# Substitutions in a minibinder against a Paenibacillus transposase/invertase

The binder covered a long helical stretch of a Paenibacillus transposase/invertase (TIGR01784 family). This surface ran from an alanine- and isoleucine-rich strip, past charged side chains, to a methionine and leucine patch toward the C-terminus.

Target: MFLKGVDKTNWEVLKMNEPTLKKAMDTLEFLSQDREARRLYEERQKYLHDEASMIEWATEKGMAKGMAQGIAKGIAEGEQKKAIQIAKNMLALGLQVSVIAQASGLSEAEVESLKSVQ

Starting binder, two helices and 74 residues: SSEILKILKKIQKVLSEAREASKEAERIAANADEDDDAEEKLIKIALKLAKYHAKLGKLFKKLKKAVEKEKKND

Predicted structure:
């Protein structure tokens, strides 16, 4: 009987808003009387935490794979550009296409195509 | 000329090794979700390629000098 001990200050708070008081008392009754509801709430909170951890792990794996693929793509593009650059420089020195192809690892057709591109 | 051919062979070897390193990087990236060390391995390959590119720069300077010398002598 918590209302029996209410002093004037507590009574003034209880009078300020009757719908608010009813809502507060209904909430306290729900929480204090329903151990099953509290257990289900706590189990749901654990499940959501485990789900969030799994999403974080999957996100980290996806980012790691994306970074690895980006680095490998940059490596492949850089290697290809370097071979082409060397072949163009050899053409500028006046070396023959067959010699340039052998040194650069490009086909003779690829080296010939570099002549027609400035 | 013997000097020019030696330099060209060194350039060919460095470019071939760089190409093989690039193929290794592609294989590592293809399996990266099963290899926790994939990023570290790829960074090491990128560093190795940077060294190859520096060596190619030095070799090309030697090639240019050797070609220019032979044009003057002939």

Binding was never measured; all structures and outcomes here were computed predictions. Each mutant was built on the best design so far, called the reference, and compared with it.

## E26L+L49A+K71R

Binder Glu26 grazed target Ala72 and Ala76, Leu49 rested on target Ile75, and Lys71 hydrogen-bonded to the backbone of target Leu93. My guess from the prediction was that E26L+L49A+K71R strengthened binding, and it became the reference.

Leu26 settled against both alanines, Ala49 nearly lost Ile75, and Arg71 kept the hydrogen bond. Binder Leu42 also reached target Ala72. Leucine plausibly suited the nonpolar strip better than glutamate, though no substitution was tested alone.

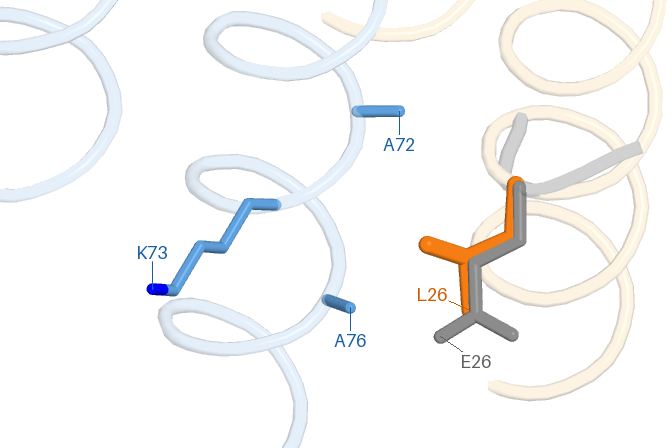
E26L near target Ala72 and Ala76, with the old binder overlaid on the new pose, the old side chain gray, the new orange and target residues blue. Throughout, dashed lines are the polar contacts of just the one model drawn; some don't hold up in repeat predictions, and the text doesn't count them.

## A25R

Ala25, in binder helix 1, lay against target Ala72 and Ile75. The A25R variant showed sharply reduced predicted binding and was dropped. It could not be placed reliably, probably because a long, charged side chain did not fit between closely packed helices.

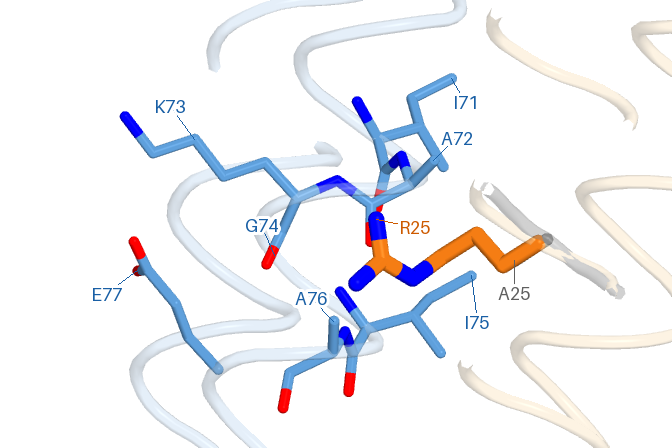
A25R overlaid on the earlier pose, beside target Ala72, Ile75 and Ala76.

## L8H

Leu8, early in binder helix 1, contacted target Met90. The binder with L8H was a far weaker predicted hit than the reference. Its binding mode was uncertain; polar histidine was presumably a poor replacement for leucine against methionine.

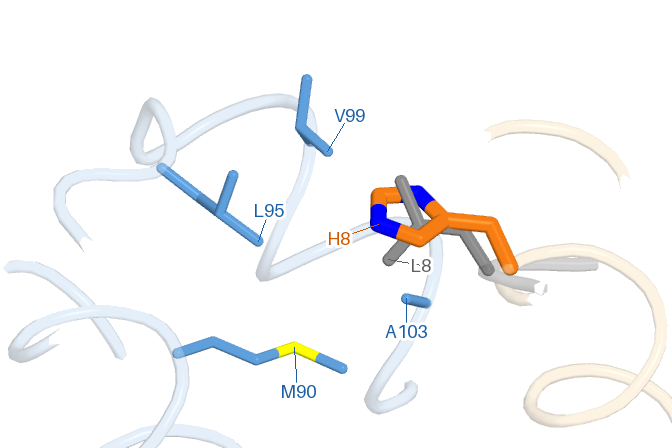
L8H overlaid on the earlier pose, near target Met90, Leu95 and Val99.

## A29H+E39L+L56M

Binder Ala29 touched target Ala68 and Gln69, while Glu39 and Leu56 in helix 2 met target Met67 and Lys82, respectively. Against the reference, A29H+E39L+L56M likely lost heavily on predicted binding. No dependable complex emerged. Crowding by His29 was a reasonable suspect, but the effects could not be separated.

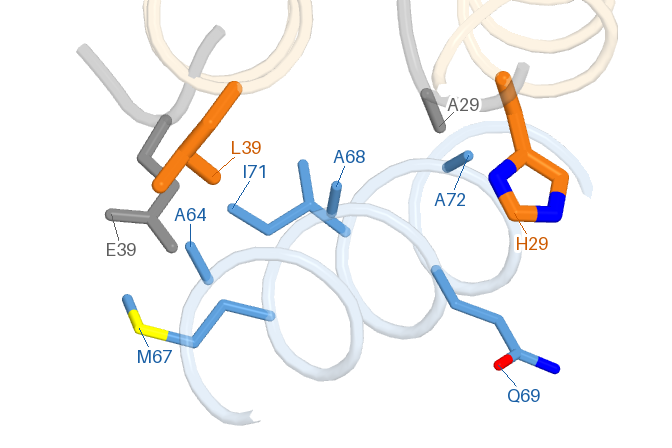
E39L and A29H near target Met67, Ala68 and Gln69.

## F60Q

Phe60, in binder helix 2, lay across target Asn89, Met90 and Leu93. My guess from the model was that F60Q strengthened binding, and it was carried forward.

Gln60 contacted target Ile86 and hydrogen-bonded to its backbone, and binder Leu15 and Leu56 now reached Ile86 too. Replacing the rigid ring with a slimmer hydrogen-bond donor may have let both helices close around that isoleucine.

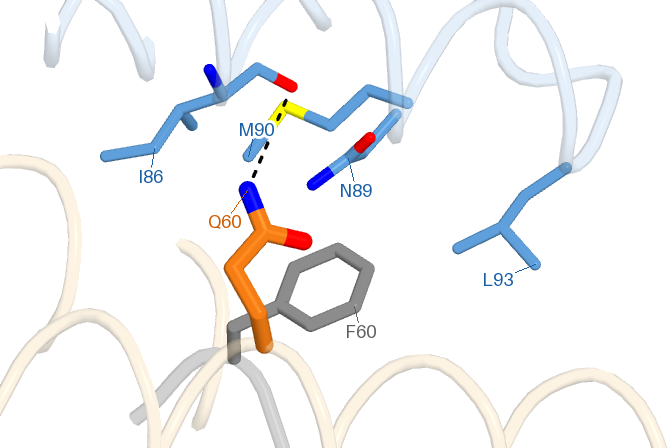
F60Q among target Ile86, Asn89, Met90 and Leu93.

## L15K

Leu15, in binder helix 1, nestled among target Ala83, Ile86 and Ser104. The L15K variant showed greatly reduced computed binding. It had no trustworthy placement, consistent with the cost of burying a charge in a mostly nonpolar pocket.

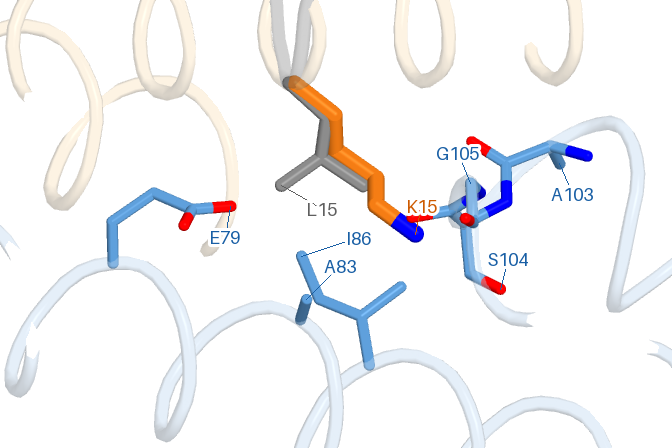
L15K overlaid on the earlier pose, near target Ala83, Ile86 and Ser104.

## L56W

Binder Leu56 leaned on target Lys82 and Ile86. The binder with L56W was predicted to be a much weaker hit than the reference. The complex was left unresolved, and I inferred that tryptophan was too bulky for the space beside Ile86.

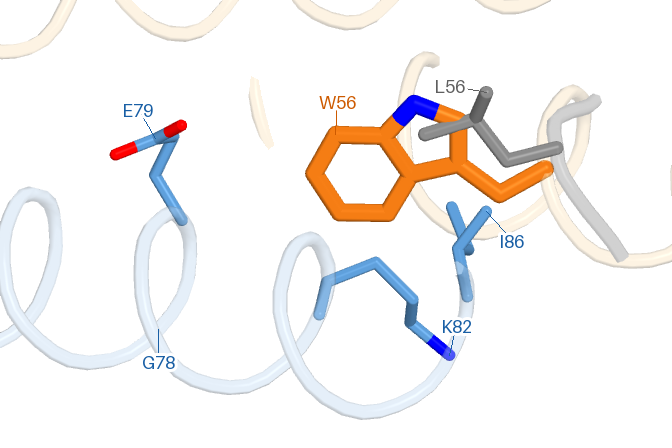
L56W near target Glu79, Lys82 and Ile86.

## I45V

Ile45, in binder helix 2, contacted target Ile75. Against the reference, I45V likely tied on predicted binding and was not kept. The shorter valine only brushed Ile75, suggesting that this contact contributed little.

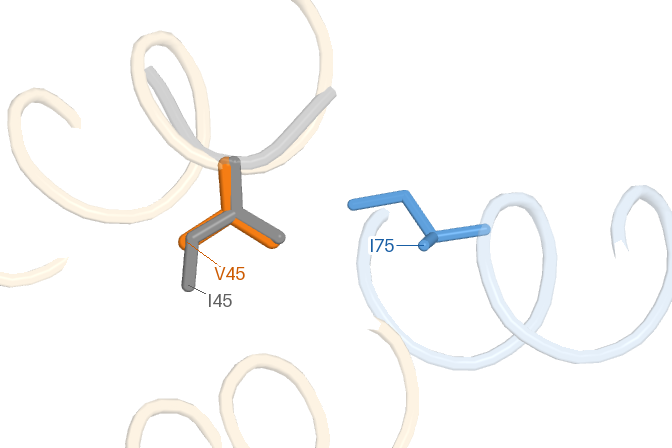
I45V beside target Ile75.

## L42S

Leu42, in binder helix 2, covered target Ala68, Ile71 and Ala72. My guess from the prediction was that L42S left binding about unchanged, so leucine stayed.

Ser42 retained the first two contacts. Binder Ala32, Asp36 and Ile43 engaged target Lys65, Lys61 and Met67, respectively, while contacts with target Ile75 and Ala76 were lost. These shifts may have offset each other.

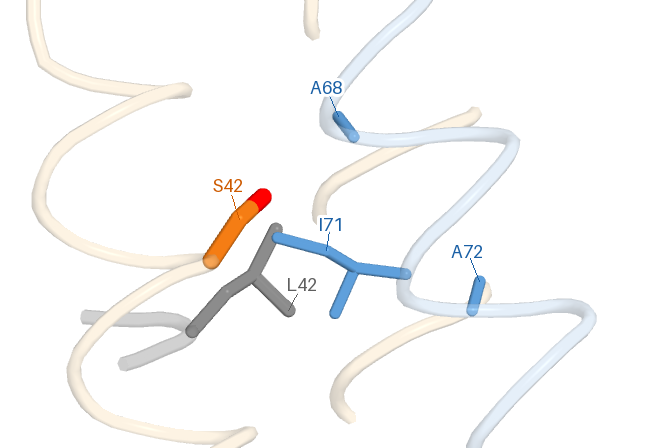
L42S near target Ala68, Ile71 and Ala72.

## A18D+S22A+E39I+G57D

Binder Ala18 skimmed target Glu79, Ser22 touched target Ala76, Glu39 met target Met67, and Gly57 had no lasting partner. The A18D+S22A+E39I+G57D variant showed improved predicted binding and became the reference.

Ala22 contacted target Ala76 and Glu79, Ile39 spanned target Leu28, Met67 and Ala68, and Asp57 formed a salt bridge with target Lys82. Asp18 sat against the like-charged Glu79, and binder Arg19 lost contact with target Gly105. The added packing and salt bridge may have outweighed these costs, but no single substitution could be credited.

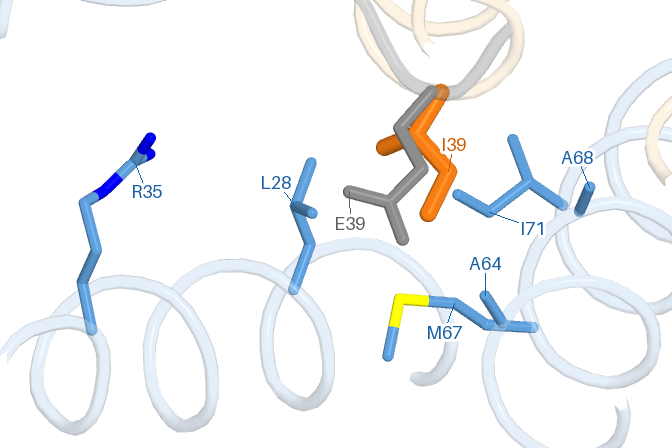
E39I near target Leu28, Met67 and Ala68.

## Q12A

Gln12, in binder helix 1, touched target Ala103 and hydrogen-bonded to the backbone of target Gln102. The binder with Q12A was a comparable predicted hit, and the reference stood. Ala12 kept only the Ala103 contact, so the hydrogen bond appeared dispensable, perhaps because water could replace it.

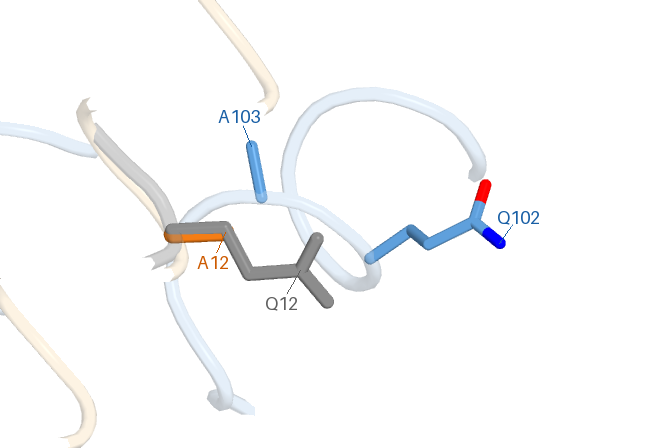
Q12A beside target Gln102 and Ala103.

## D36E+A50R+D57A+L63S

Binder loop residue Asp36 grazed target Lys61, and Ala50 grazed target Leu14 and Glu18. Asp57 paired with target Lys82, while Leu63 covered target Met90 and Leu93. Against the reference, D36E+A50R+D57A+L63S likely lost by a wide margin on modelled binding.

Glu36, Arg50 and Ala57 made no persistent contacts, and Ser63 scarcely reached Leu93. Binder Gln60 moved its hydrogen bond to target Asn89, and binder Leu8 gained target Leu95. Losing both the salt bridge and nonpolar cover was a plausible cause.

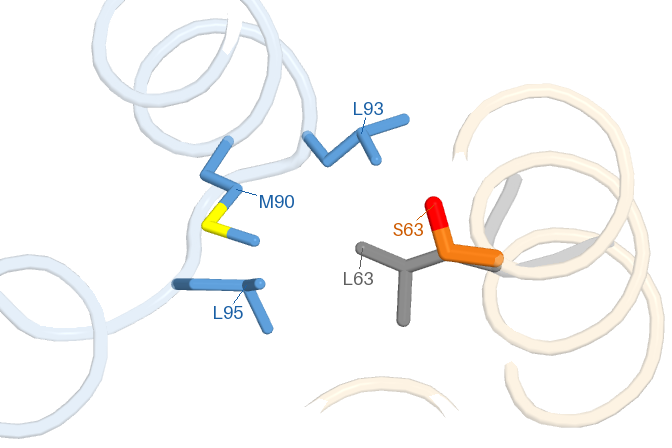
L63S near target Met90, Leu93 and Leu95.

## A22Y+L56M+Q60Y+R71T

Binder Ala22 touched target Ala76 and Glu79, and Leu56 touched target Lys82 and Ile86. Gln60 and Arg71 hydrogen-bonded to the target backbone at Ile86 and Leu93. My guess from the model was that A22Y+L56M+Q60Y+R71T weakened binding severely.

Tyr22 added target Ile75 and Tyr60 lay on target Asn89 and Leu93, but both hydrogen bonds vanished. Binder positions 15, 56 and 60 all lost Ile86, and binder Leu26 lost Ala76. The ring at 60 may have undone the fit gained with glutamine, although it was not isolated here.

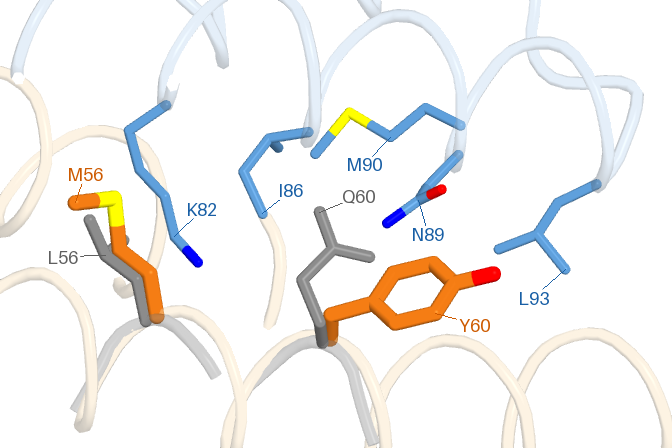
Q60Y and L56M near target Lys82, Ile86, Asn89 and Leu93.

## I45W+K48M+R71Y

In binder helix 2, Ile45 met target Ile75, Lys48 had no regular partner, and Arg71 held the backbone of target Leu93. The I45W+K48M+R71Y variant showed much poorer predicted binding. Without a credible complex, contacts could not explain this; tryptophan's bulk and removal of arginine's hydrogen bond were both candidates.

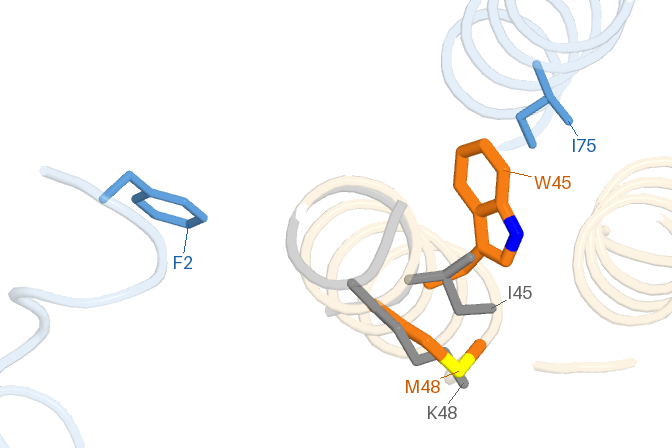
I45W and K48M near target Phe2 and Ile75.

## D33E+I45L+A54R

Binder loop residue Asp33 formed a salt bridge with target Lys65, Ile45 touched target Ile75, and Ala54 lacked a stable contact. The binder with D33E+I45L+A54R was a comparable computed hit and was not adopted.

Glu33 preserved the bridge, Leu45 loosened from Ile75, Arg54 found no partner, and binder Ile39 gained target Ile71. The interface chemistry had apparently changed little.

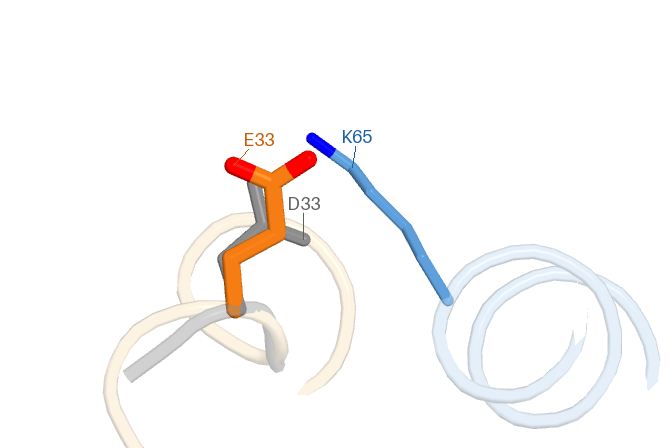
D33E beside target Lys65.

## Q12A+I43L+I45L

Binder Gln12 engaged target Gln102 and Ala103, Ile43 met target Leu28, and Ile45 met target Ile75. Against the reference, Q12A+I43L+I45L likely tied on predicted binding and was set aside.

Ala12 again lost the hydrogen bond, Leu45 only skimmed Ile75, and Leu43 shifted to target Leu3 and Ile71, probably an even trade of nonpolar contacts.

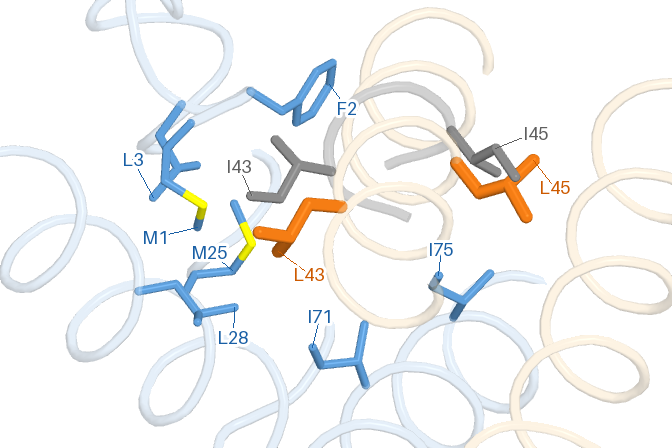
I43L and I45L near target Leu3, Leu28, Ile71 and Ile75.

## A18D+S22A+E26L+E39I+L49A+G57D+F60Q+K71R

The best design carried these substitutions. Its predicted binding was far better than the starting binder's, and its interface was modelled with confidence.

Final binder: SSEILKILKKIQKVLSEDREAAKEALRIAANADEDDDAIEKLIKIALKAAKYHAKLDKLQKKLKKAVEKERKND

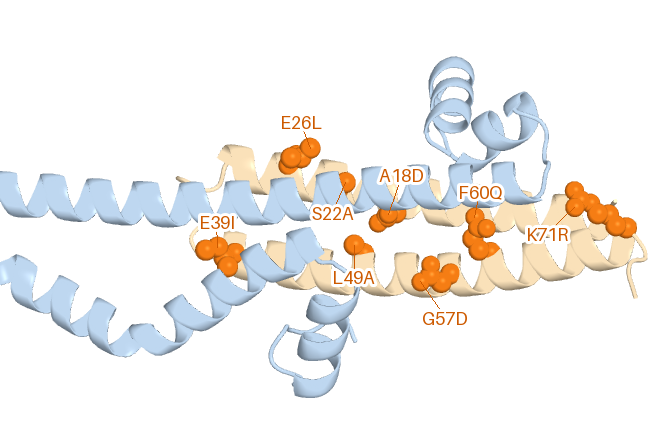
The final complex, with the target pale blue, the binder pale orange and side chains that differ from the start as orange spheres.

## What this target wanted from a binder

The predictions favored nonpolar binder side chains at 8 and 15, against target Met90 and Ile86, and leucine over tryptophan at 56. At binder position 60 they preferred glutamine to phenylalanine, apparently for a closer fit around Ile86. Along the target's alanine-rich strip they favored a small residue at binder position 25, and possibly at 22 and 29.

Support for binder Leu26, Ile39 and Leu63, an acid at 57 facing target Lys82, and a long hydrogen-bond donor at 71 came only from combined substitutions. Binder positions 12, 33, 42, 43 and 45 tolerated the smaller or similar residues tried. The predictions argued most clearly against histidine at 8, a charge at 15, and bulky side chains at 25 or 56.